The target is a bacterial BolA family transcriptional regulator.

Target sequence: MLNHEVKQRIESGIQGAECLVSEFSGGNDHYSVVVIADAFDGQAALKRHRMIMELFQNEMNTGEVHALTIKTFTRQQWENEKQKMAAKPF

Starting nanobody, numbered sequentially rather than by an antibody scheme: EVQLVESGGGLVQPGGSLRLSCAASGFTLDLLSRIGWVRRAPGKGEELVAYLLLVWGTTWYADSVKGRFTISADISKNTAYLQMNSLRVEDTAVYYCARKEYDEDTEEYFTYWGQGTLVTVSS

Predicted structure:
């Protein structure tokens, strides 16, 4: 799949989601996705992962999607993570 | 196996420019990576020159280089860059590319380091 196809599938499949995609094999079959949505609020990490994996069941079965690394955030978690990563040790 | 390989160092006159590259292999540049450049001048300690939080586009620069240096990355090439303009003699150092990946369970600011590339600024 192309990166914009992965992004569109996720953003269409999860209400209010923003998806950031990186393809990392060069073969259009290994993706890292960051998905930001308040639909994840109150959802455990396993459930969030399943919500995204279900969107690609057919492509995972055929091997069109070989690997999908998933990170999920609510909007508040996304802002908190930015602040944590910006912290300087000095 | 994770490797970071710097290139683009060399000898340059004051006021000149260089572009350092840092190619990663053995892993894909994670969107949530912190990417940095650290320099070590002869007989001096390490100085954090710049960092980039890739996914947010957040940058930071040491006061000594602010306005002259620019950190960037190209995800499709798995490569980070440091553009160095208006170079000064005091910029002479070995420059190290460094990274911390999001999912690493450590308090270290950077967990992967390149071998360094020498930049010499001489009149």
């Amino acid at each position: 799949m192309l990166n914009h196809e992965v992004k569109q599938r996720i953003e269409s499949g999860i209400q209010g989601a923003e998806c950031l995609v990186s393809e990392f094999s060069g073969g259009n079959d290994h993706y890292s996705v960051v998905v930001i949505a308040d639909a994840f609020d109150g959802q455990a990490a396993l459930k969030r992962h399943r919500m995204i994996m279900e969107l690609f069941q057919n492509e995972m079965n055929t091997g069109e999607v070989h690997a999908l690394t998933i990170k999920t955030f609510t909007r508040q978690q996304w802002e908190n993570e930015k602040q944590k990563m910006a912290a300087k040790p000095f | 196996e994770v490797q970071l390989v710097e290139s683009g160092g060399g000898l340059v006159q004051p006021g000149g420019s260089l572009r350092l590259s840092c190619a990663a292999s053995g892993f894909t540049l994670d969107l949530l990576s912190r990417i940095g450049w650290v320099r070590r001048a002869p007989g001096k300690g390490e100085e954090l020159v710049a960092y980039l939080l890739l996914v947010w586009g957040t940058t930071w620069y040491a006061d000594s280089v602010k306005g002259r240096f620019t950190i960037s990355a190209d995800i499709s090439k798995n490569t980070a860059y440091l553009q160095m303009n208006s170079l000064r003699v005091e910029d002479t150092a070995v420059y190290y590319c460094a990274r911390k990946e999001y999912d690493e369970d450590t308090e270290e600011y950077f967990t992967y380091w390149g071998q360094g590339t020498l930049v010499t600024v001489s009149s």

All structures and changes in binding described here are computed predictions, not measurements.

The first variant changes nanobody tyrosine 51 to methionine, in CDR2, and is predicted to bind about as well as the starting design. The tyrosine forms a hydrogen bond with the backbone of target Ala86, whereas methionine, which has no hydroxyl, only grazes that residue. The bond therefore seems to contribute little. The starting design remains the reference, meaning the best design so far, on which each variant is built and against which it is judged.

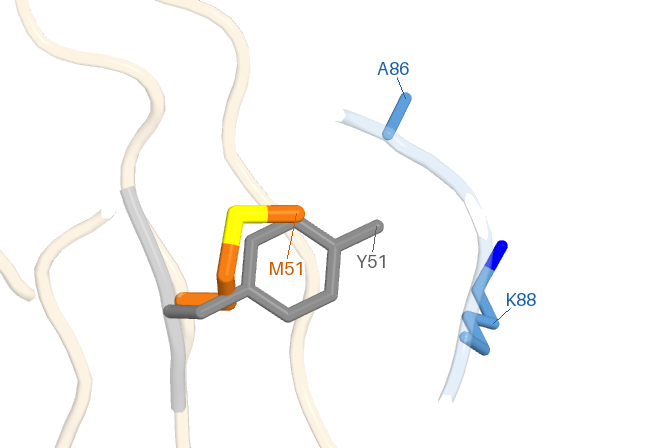
Tyrosine 51 to methionine, with the old side chain in gray, the new one in orange and target Ala86 and Lys88 in blue. Only one of the repeated predictions is pictured each time, with dashes for its possible hydrogen bonds; the description keeps to bonds found in a majority of the models.

Mutating tryptophan 56 to arginine, also in CDR2, gives a variant that is predicted to bind better. The tryptophan lies against Trp78, Glu81, Lys82 and Met85 on a target helix, while the arginine makes only glancing contact with Lys82 and Met85. The nanobody shifts, so that its Arg34 trades a hydrogen bond to the Met85 backbone for a salt bridge with target Glu81, and its Leu31 backbone bonds to target Ser32. The gain may come from removing the bulky indole and letting the nanobody resettle, more than from arginine itself. This variant becomes the reference.

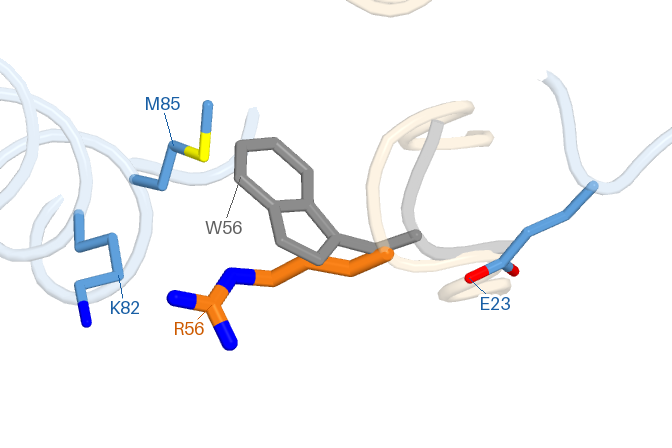
Tryptophan 56 to arginine near target Lys82 and Met85, with the old binder laid onto the new pose.

With leucine 54 to proline in CDR2 and tyrosine 109 to tryptophan in CDR3, the nanobody is predicted to bind better. Neither residue at position 54 holds a steady contact with the target at this stage. Trp109 keeps the tyrosine's hydrogen bond to target Glu81 but rests against Met85 instead of Glu81, a plausible fit between a broad ring and a flexible, nonpolar side chain. The pose moves again, bringing binder Val55 to target Ser22 and Phe24 and breaking the Arg34 salt bridge. The credit cannot be divided between the mutations, and both are carried forward.

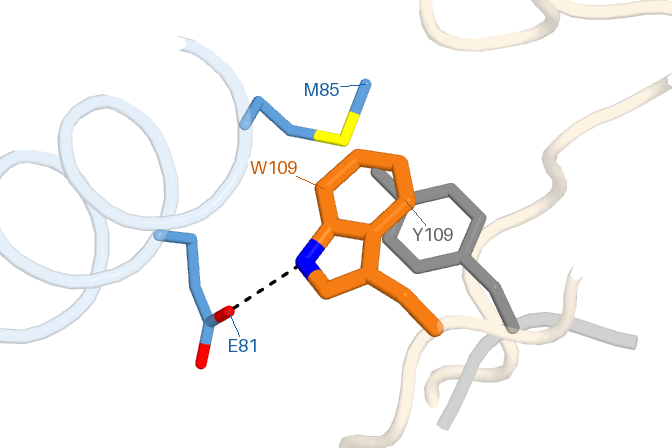
Tyrosine 109 to tryptophan, shown with target Glu81 and Met85.

Arginine 34 to isoleucine, in CDR1, leaves predicted binding essentially unchanged. The arginine contacts target Met85 and Phe90, and the isoleucine contacts Pro89 and Phe90 in the target's C-terminal tail. Elsewhere, binder Leu29 reaches target Phe24 as Val55 leaves it. Nonpolar contact at position 34 appears sufficient in this setting, but there is no gain, and the reference keeps Arg34.

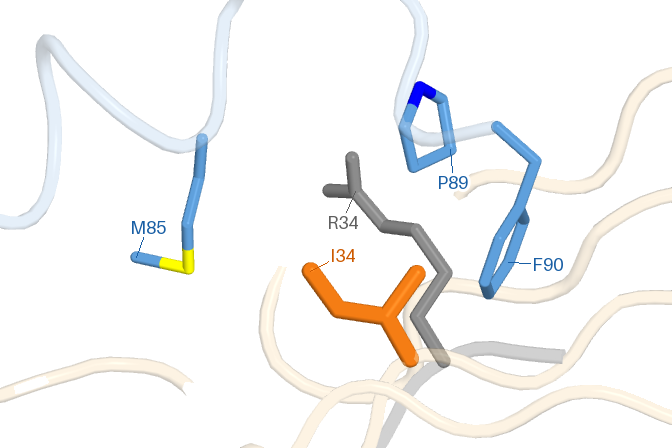
Arginine 34 to isoleucine, beside target Met85, Pro89 and Phe90.

A variant carrying tyrosine 51 to isoleucine is predicted to bind no better or worse than the reference. In the current pose the tyrosine lies against target Pro89 and Phe90, and the smaller isoleucine retains the Phe90 contact. Together with the methionine result, this suggests that a hydrophobic side chain can serve here without a ring or a hydroxyl. Tyr51 stays.

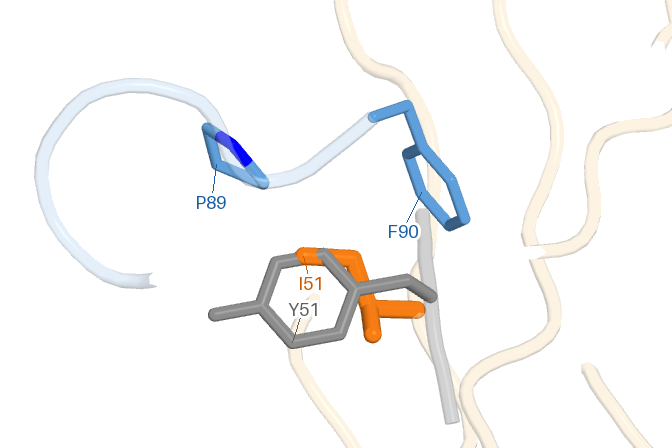
Tyrosine 51 to isoleucine, beside target Pro89 and Phe90.

Changing tyrosine 102 to lysine, in CDR3, yields a nanobody that is predicted to bind worse. The tyrosine spans target Lys71 and Phe73 on a strand and Glu81 on the helix. Lysine still touches Phe73 and forms a salt bridge with Glu81, but it loses Lys71, and binder Val55 comes away from target Ser22 and Phe24. An ion pair apparently does not repay the loss of a flat ring across this patch, and the mutation is dropped.

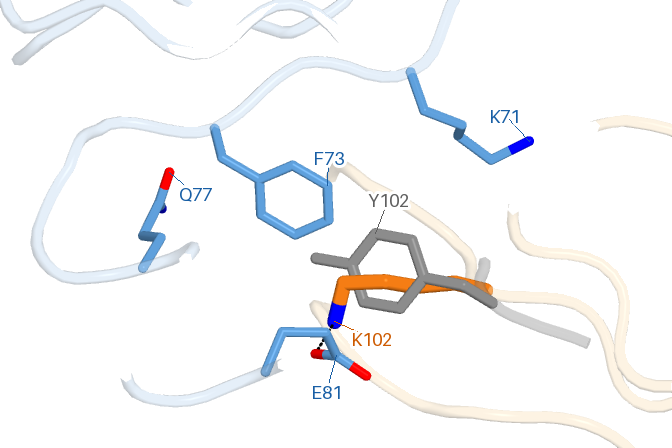
Tyrosine 102 to lysine, with target Lys71, Phe73, Gln77 and Glu81.

The variant with arginine 56 to phenylalanine is predicted to bind far better. By this point the arginine has no lasting contact with the target, whereas phenylalanine settles against target Trp78, Lys82 and Met85. An indole, the hydrocarbon stem of a lysine and a thioether make a largely nonpolar surface, which probably suits a phenyl ring. Binder Leu31 also moves from target Leu20 and Ser22 to Phe24, and binder Arg34 gains a hydrogen bond to the backbone of target Lys88. Phe56 joins Pro54 and Trp109 in the reference.

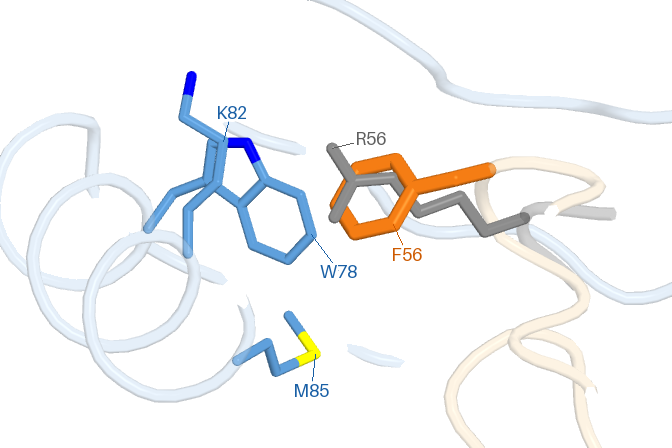
Arginine 56 to phenylalanine at target Trp78, Lys82 and Met85, with the old binder laid onto the new pose.

Combining leucine 31 to threonine with arginine 34 to lysine, both in CDR1, gives a variant predicted to bind far worse. Leu31 covers target Phe24 and the strand residues Ser32, Val33 and Val34. Threonine adds hydrogen bonding to Ser32 but gives up Phe24 and Val33. Arg34 bonds to the backbone of target Lys88 and Pro89, while lysine bonds to that of Ala87 instead and loses contact with Met85. Reduced nonpolar cover on the strand, an altered hold on the tail, or both could be responsible. Neither mutation is kept.

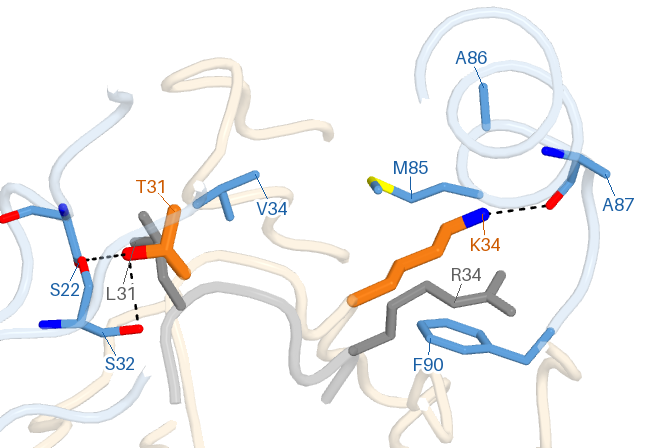
Leucine 31 to threonine and arginine 34 to lysine, with target residues including Ser32, Val34, Ala87 and Phe90.

When arginine 34 to isoleucine is paired with tryptophan 109 to tyrosine, the nanobody is predicted to bind much worse. Isoleucine touches target Phe90, but its side chain cannot bond to the tail backbone. Tyr109 also lies against Phe90, giving up the tryptophan's contacts with target Glu81 and Met85. The pose shifts, and binder Asp30 loses its salt bridge with target Lys71. Ile34 is neutral in the earlier variant, but that precedes Phe56 and the arginine's bonds to the tail, so the loss cannot be assigned to position 109 alone. The reference is unchanged.

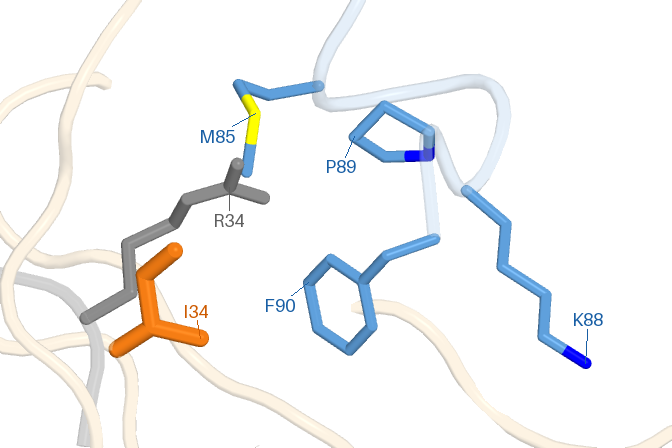
Arginine 34 to isoleucine, with target Met85, Lys88, Pro89 and Phe90.

Phenylalanine 56 to tryptophan restores the starting residue, and this variant is predicted to bind far worse. The phenylalanine's contacts with target Trp78, Lys82 and Met85 disappear, and the tryptophan merely brushes Leu20. Binder Leu31 and Leu52 also lose target Phe24. Tryptophan does reach the helix in the starting pose, so a reasonable inference is that it is too large for that site as the nanobody now sits. Phe56 is retained.

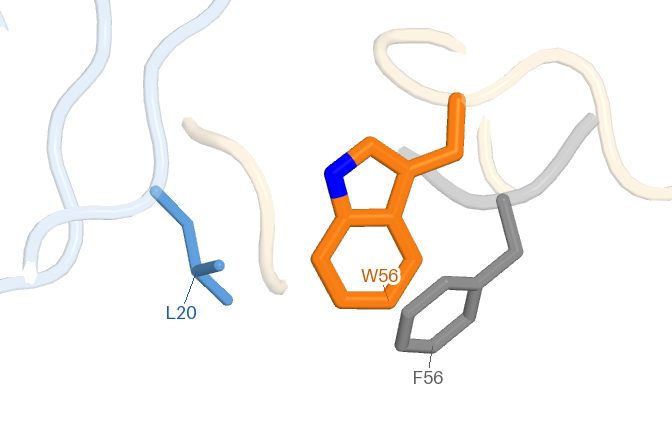
Phenylalanine 56 to tryptophan, with target Leu20 and the old binder laid onto the new pose.

A variant with valine 55 to histidine in CDR2 and tryptophan 109 to aspartate in CDR3 is predicted to bind much worse. Val55 touches target Leu20, whereas histidine turns to Ser22 and Phe24 and hydrogen-bonds to the serine. Aspartate forms a salt bridge with target Lys84, but it forfeits the Met85 contact and puts a negative charge near Glu81, the tryptophan's hydrogen-bond partner. Repulsion is a plausible cost, although the histidine may contribute too. Both mutations are discarded.

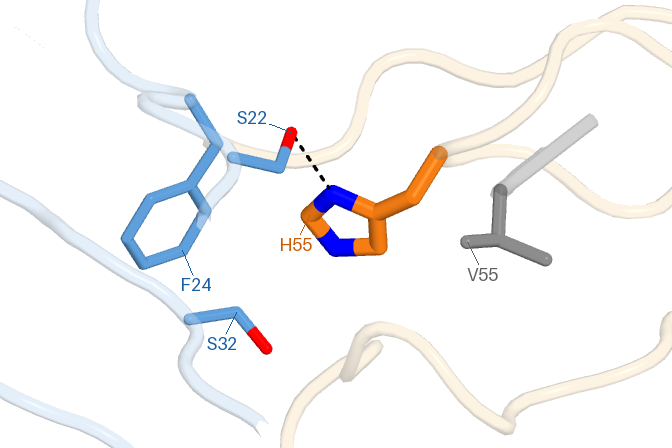
Valine 55 to histidine near target Ser22, Phe24 and Ser32, with the old binder laid onto the new pose.

With leucine 53 to proline, in CDR2, the nanobody is predicted to bind far worse. The leucine rests against target Pro89, and the proline finds no stable partner. Binder Arg34 also loses its hydrogen bonds to the tail backbone and its contact with target Phe90. Proline has a shorter reach and restricts the backbone, either of which could disturb the surface that holds the tail. The reference keeps Leu53.

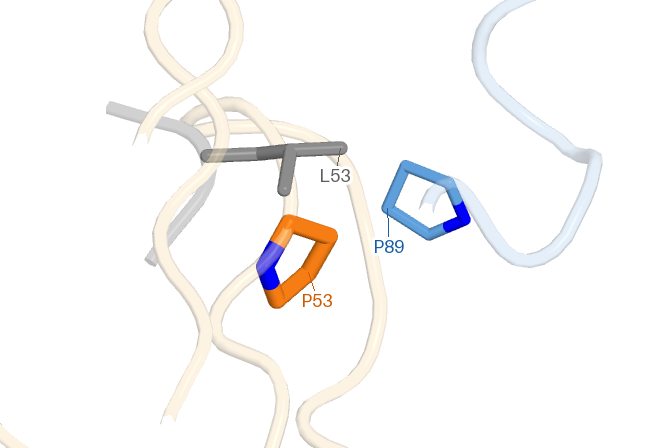
Leucine 53 to proline, shown with target Pro89.

Tyrosine 51 to arginine produces a variant that is predicted to bind much worse. Arginine keeps the contact with target Phe90 and loses Pro89, but so does isoleucine, without penalty, in an earlier reference. That lost contact alone therefore does not explain the result. The added positive charge may be poorly tolerated near target Lys88, whose backbone bond with binder Arg34 is lost. The mutation is not adopted.

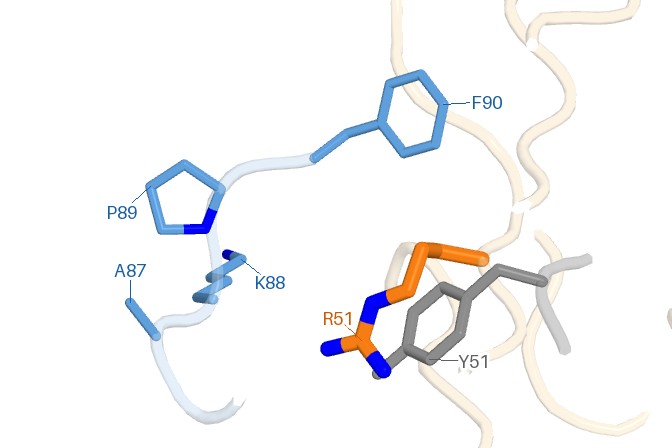
Tyrosine 51 to arginine, with target Ala87, Lys88, Pro89 and Phe90.

After leucine 32 to methionine, in CDR1, predicted binding is about the same. Both side chains lie among target Lys71, Phe73, Trp78 and Met85, between strand and helix. Methionine additionally reaches target Val34, while binder Val55 loses target Leu20. The site seems to accept either of these similarly sized hydrophobic residues, and Leu32 remains.

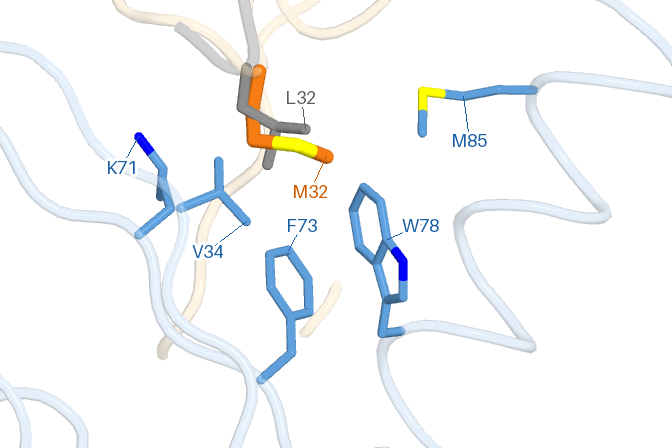
Leucine 32 to methionine, among target Val34, Lys71, Phe73, Trp78 and Met85.

The variant with glutamate 104 to threonine, in CDR3, is predicted to bind far worse. The glutamate sits against target Ala45, His49 and Lys71, forming hydrogen bonds with His49 and with both the side chain and backbone of Thr72. The variant cannot be placed reliably on the target, so its contacts are unknown. Threonine is shorter and lacks a carboxylate, and it probably cannot sustain this polar network. Glu104 is kept.

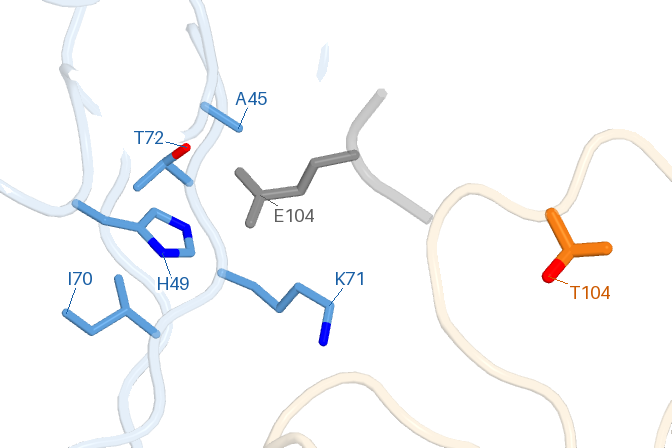
Glutamate 104 to threonine near target Ala45, His49, Lys71 and Thr72, with the variant laid onto the reference pose.

Mutating leucine 31 to lysine gives a nanobody predicted to bind much worse. The leucine's contacts with target Phe24, Ser32, Val33 and Val34 are lost, along with its backbone bond to Ser32, and the lysine only skims Leu20. The pose shifts, separating binder Leu52, Leu53 and Pro54 from target Phe24, Pro89 and Ser22, respectively. A charged side chain is probably costly to bury on this mostly nonpolar surface, and Leu31 stays.

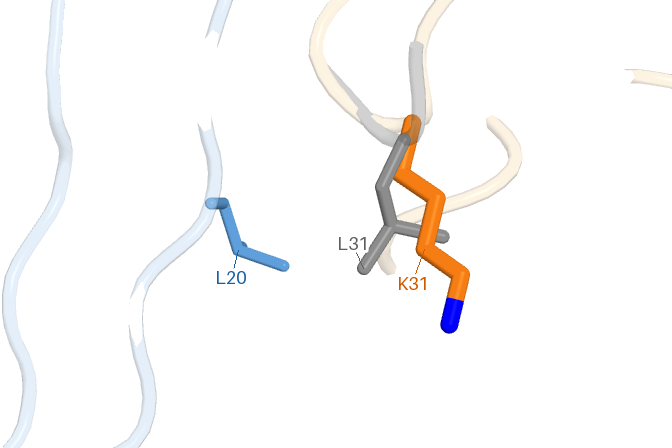
Leucine 31 to lysine, with target Leu20 and the old binder laid onto the new pose.

The best design overall carries leucine 54 to proline, tryptophan 56 to phenylalanine (by way of arginine) and tyrosine 109 to tryptophan. It is predicted to bind far better than the starting nanobody, and its interface is modelled with confidence.

Final sequence: EVQLVESGGGLVQPGGSLRLSCAASGFTLDLLSRIGWVRRAPGKGEELVAYLLPVFGTTWYADSVKGRFTISADISKNTAYLQMNSLRVEDTAVYYCARKEYDEDTEEWFTYWGQGTLVTVSS

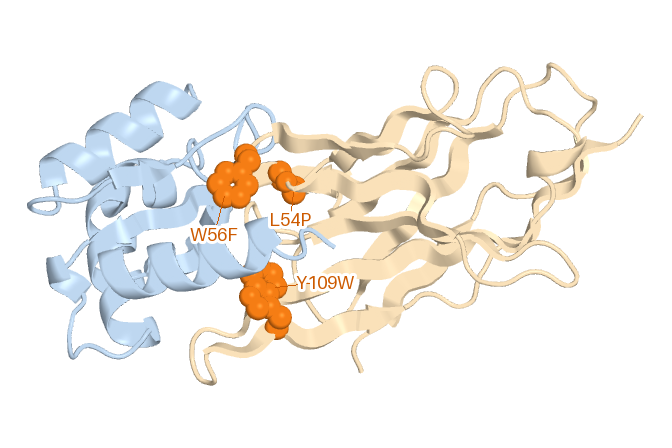
The final complex, with the target in pale blue, the binder in pale orange and the side chains that differ from the start as orange spheres.

The predictions favor a binder that covers the target's strands and adjoining helix with hydrophobic side chains of suitable size. These are leucine at 31 against target Phe24 and Val34, leucine or methionine at 32 against Phe73 and Trp78, and tyrosine at 102 across Lys71, Phe73 and Glu81. Phenylalanine at 56, facing target Trp78, Lys82 and Met85, gives the clearest gain from a single mutation. Binder Pro54 and Trp109 are favored as a pair, with the proline ending up beside target Ser22 and Phe24 and the tryptophan at Glu81 and Met85.

Around this core, the predictions favor glutamate at 104 for bonding to target His49 and Thr72. Binder Asp30 pairs with target Lys71, though its contribution is untested. The target's tail is held by binder Leu53, Arg34 and an uncharged, largely hydrophobic residue at 51. The single changes to avoid are lysine at 31 or 102, arginine at 51, proline at 53, tryptophan at 56 and threonine at 104. A new salt bridge or hydrogen bond is no assurance of better predicted binding to this target when it comes at the expense of well-fitted nonpolar contact.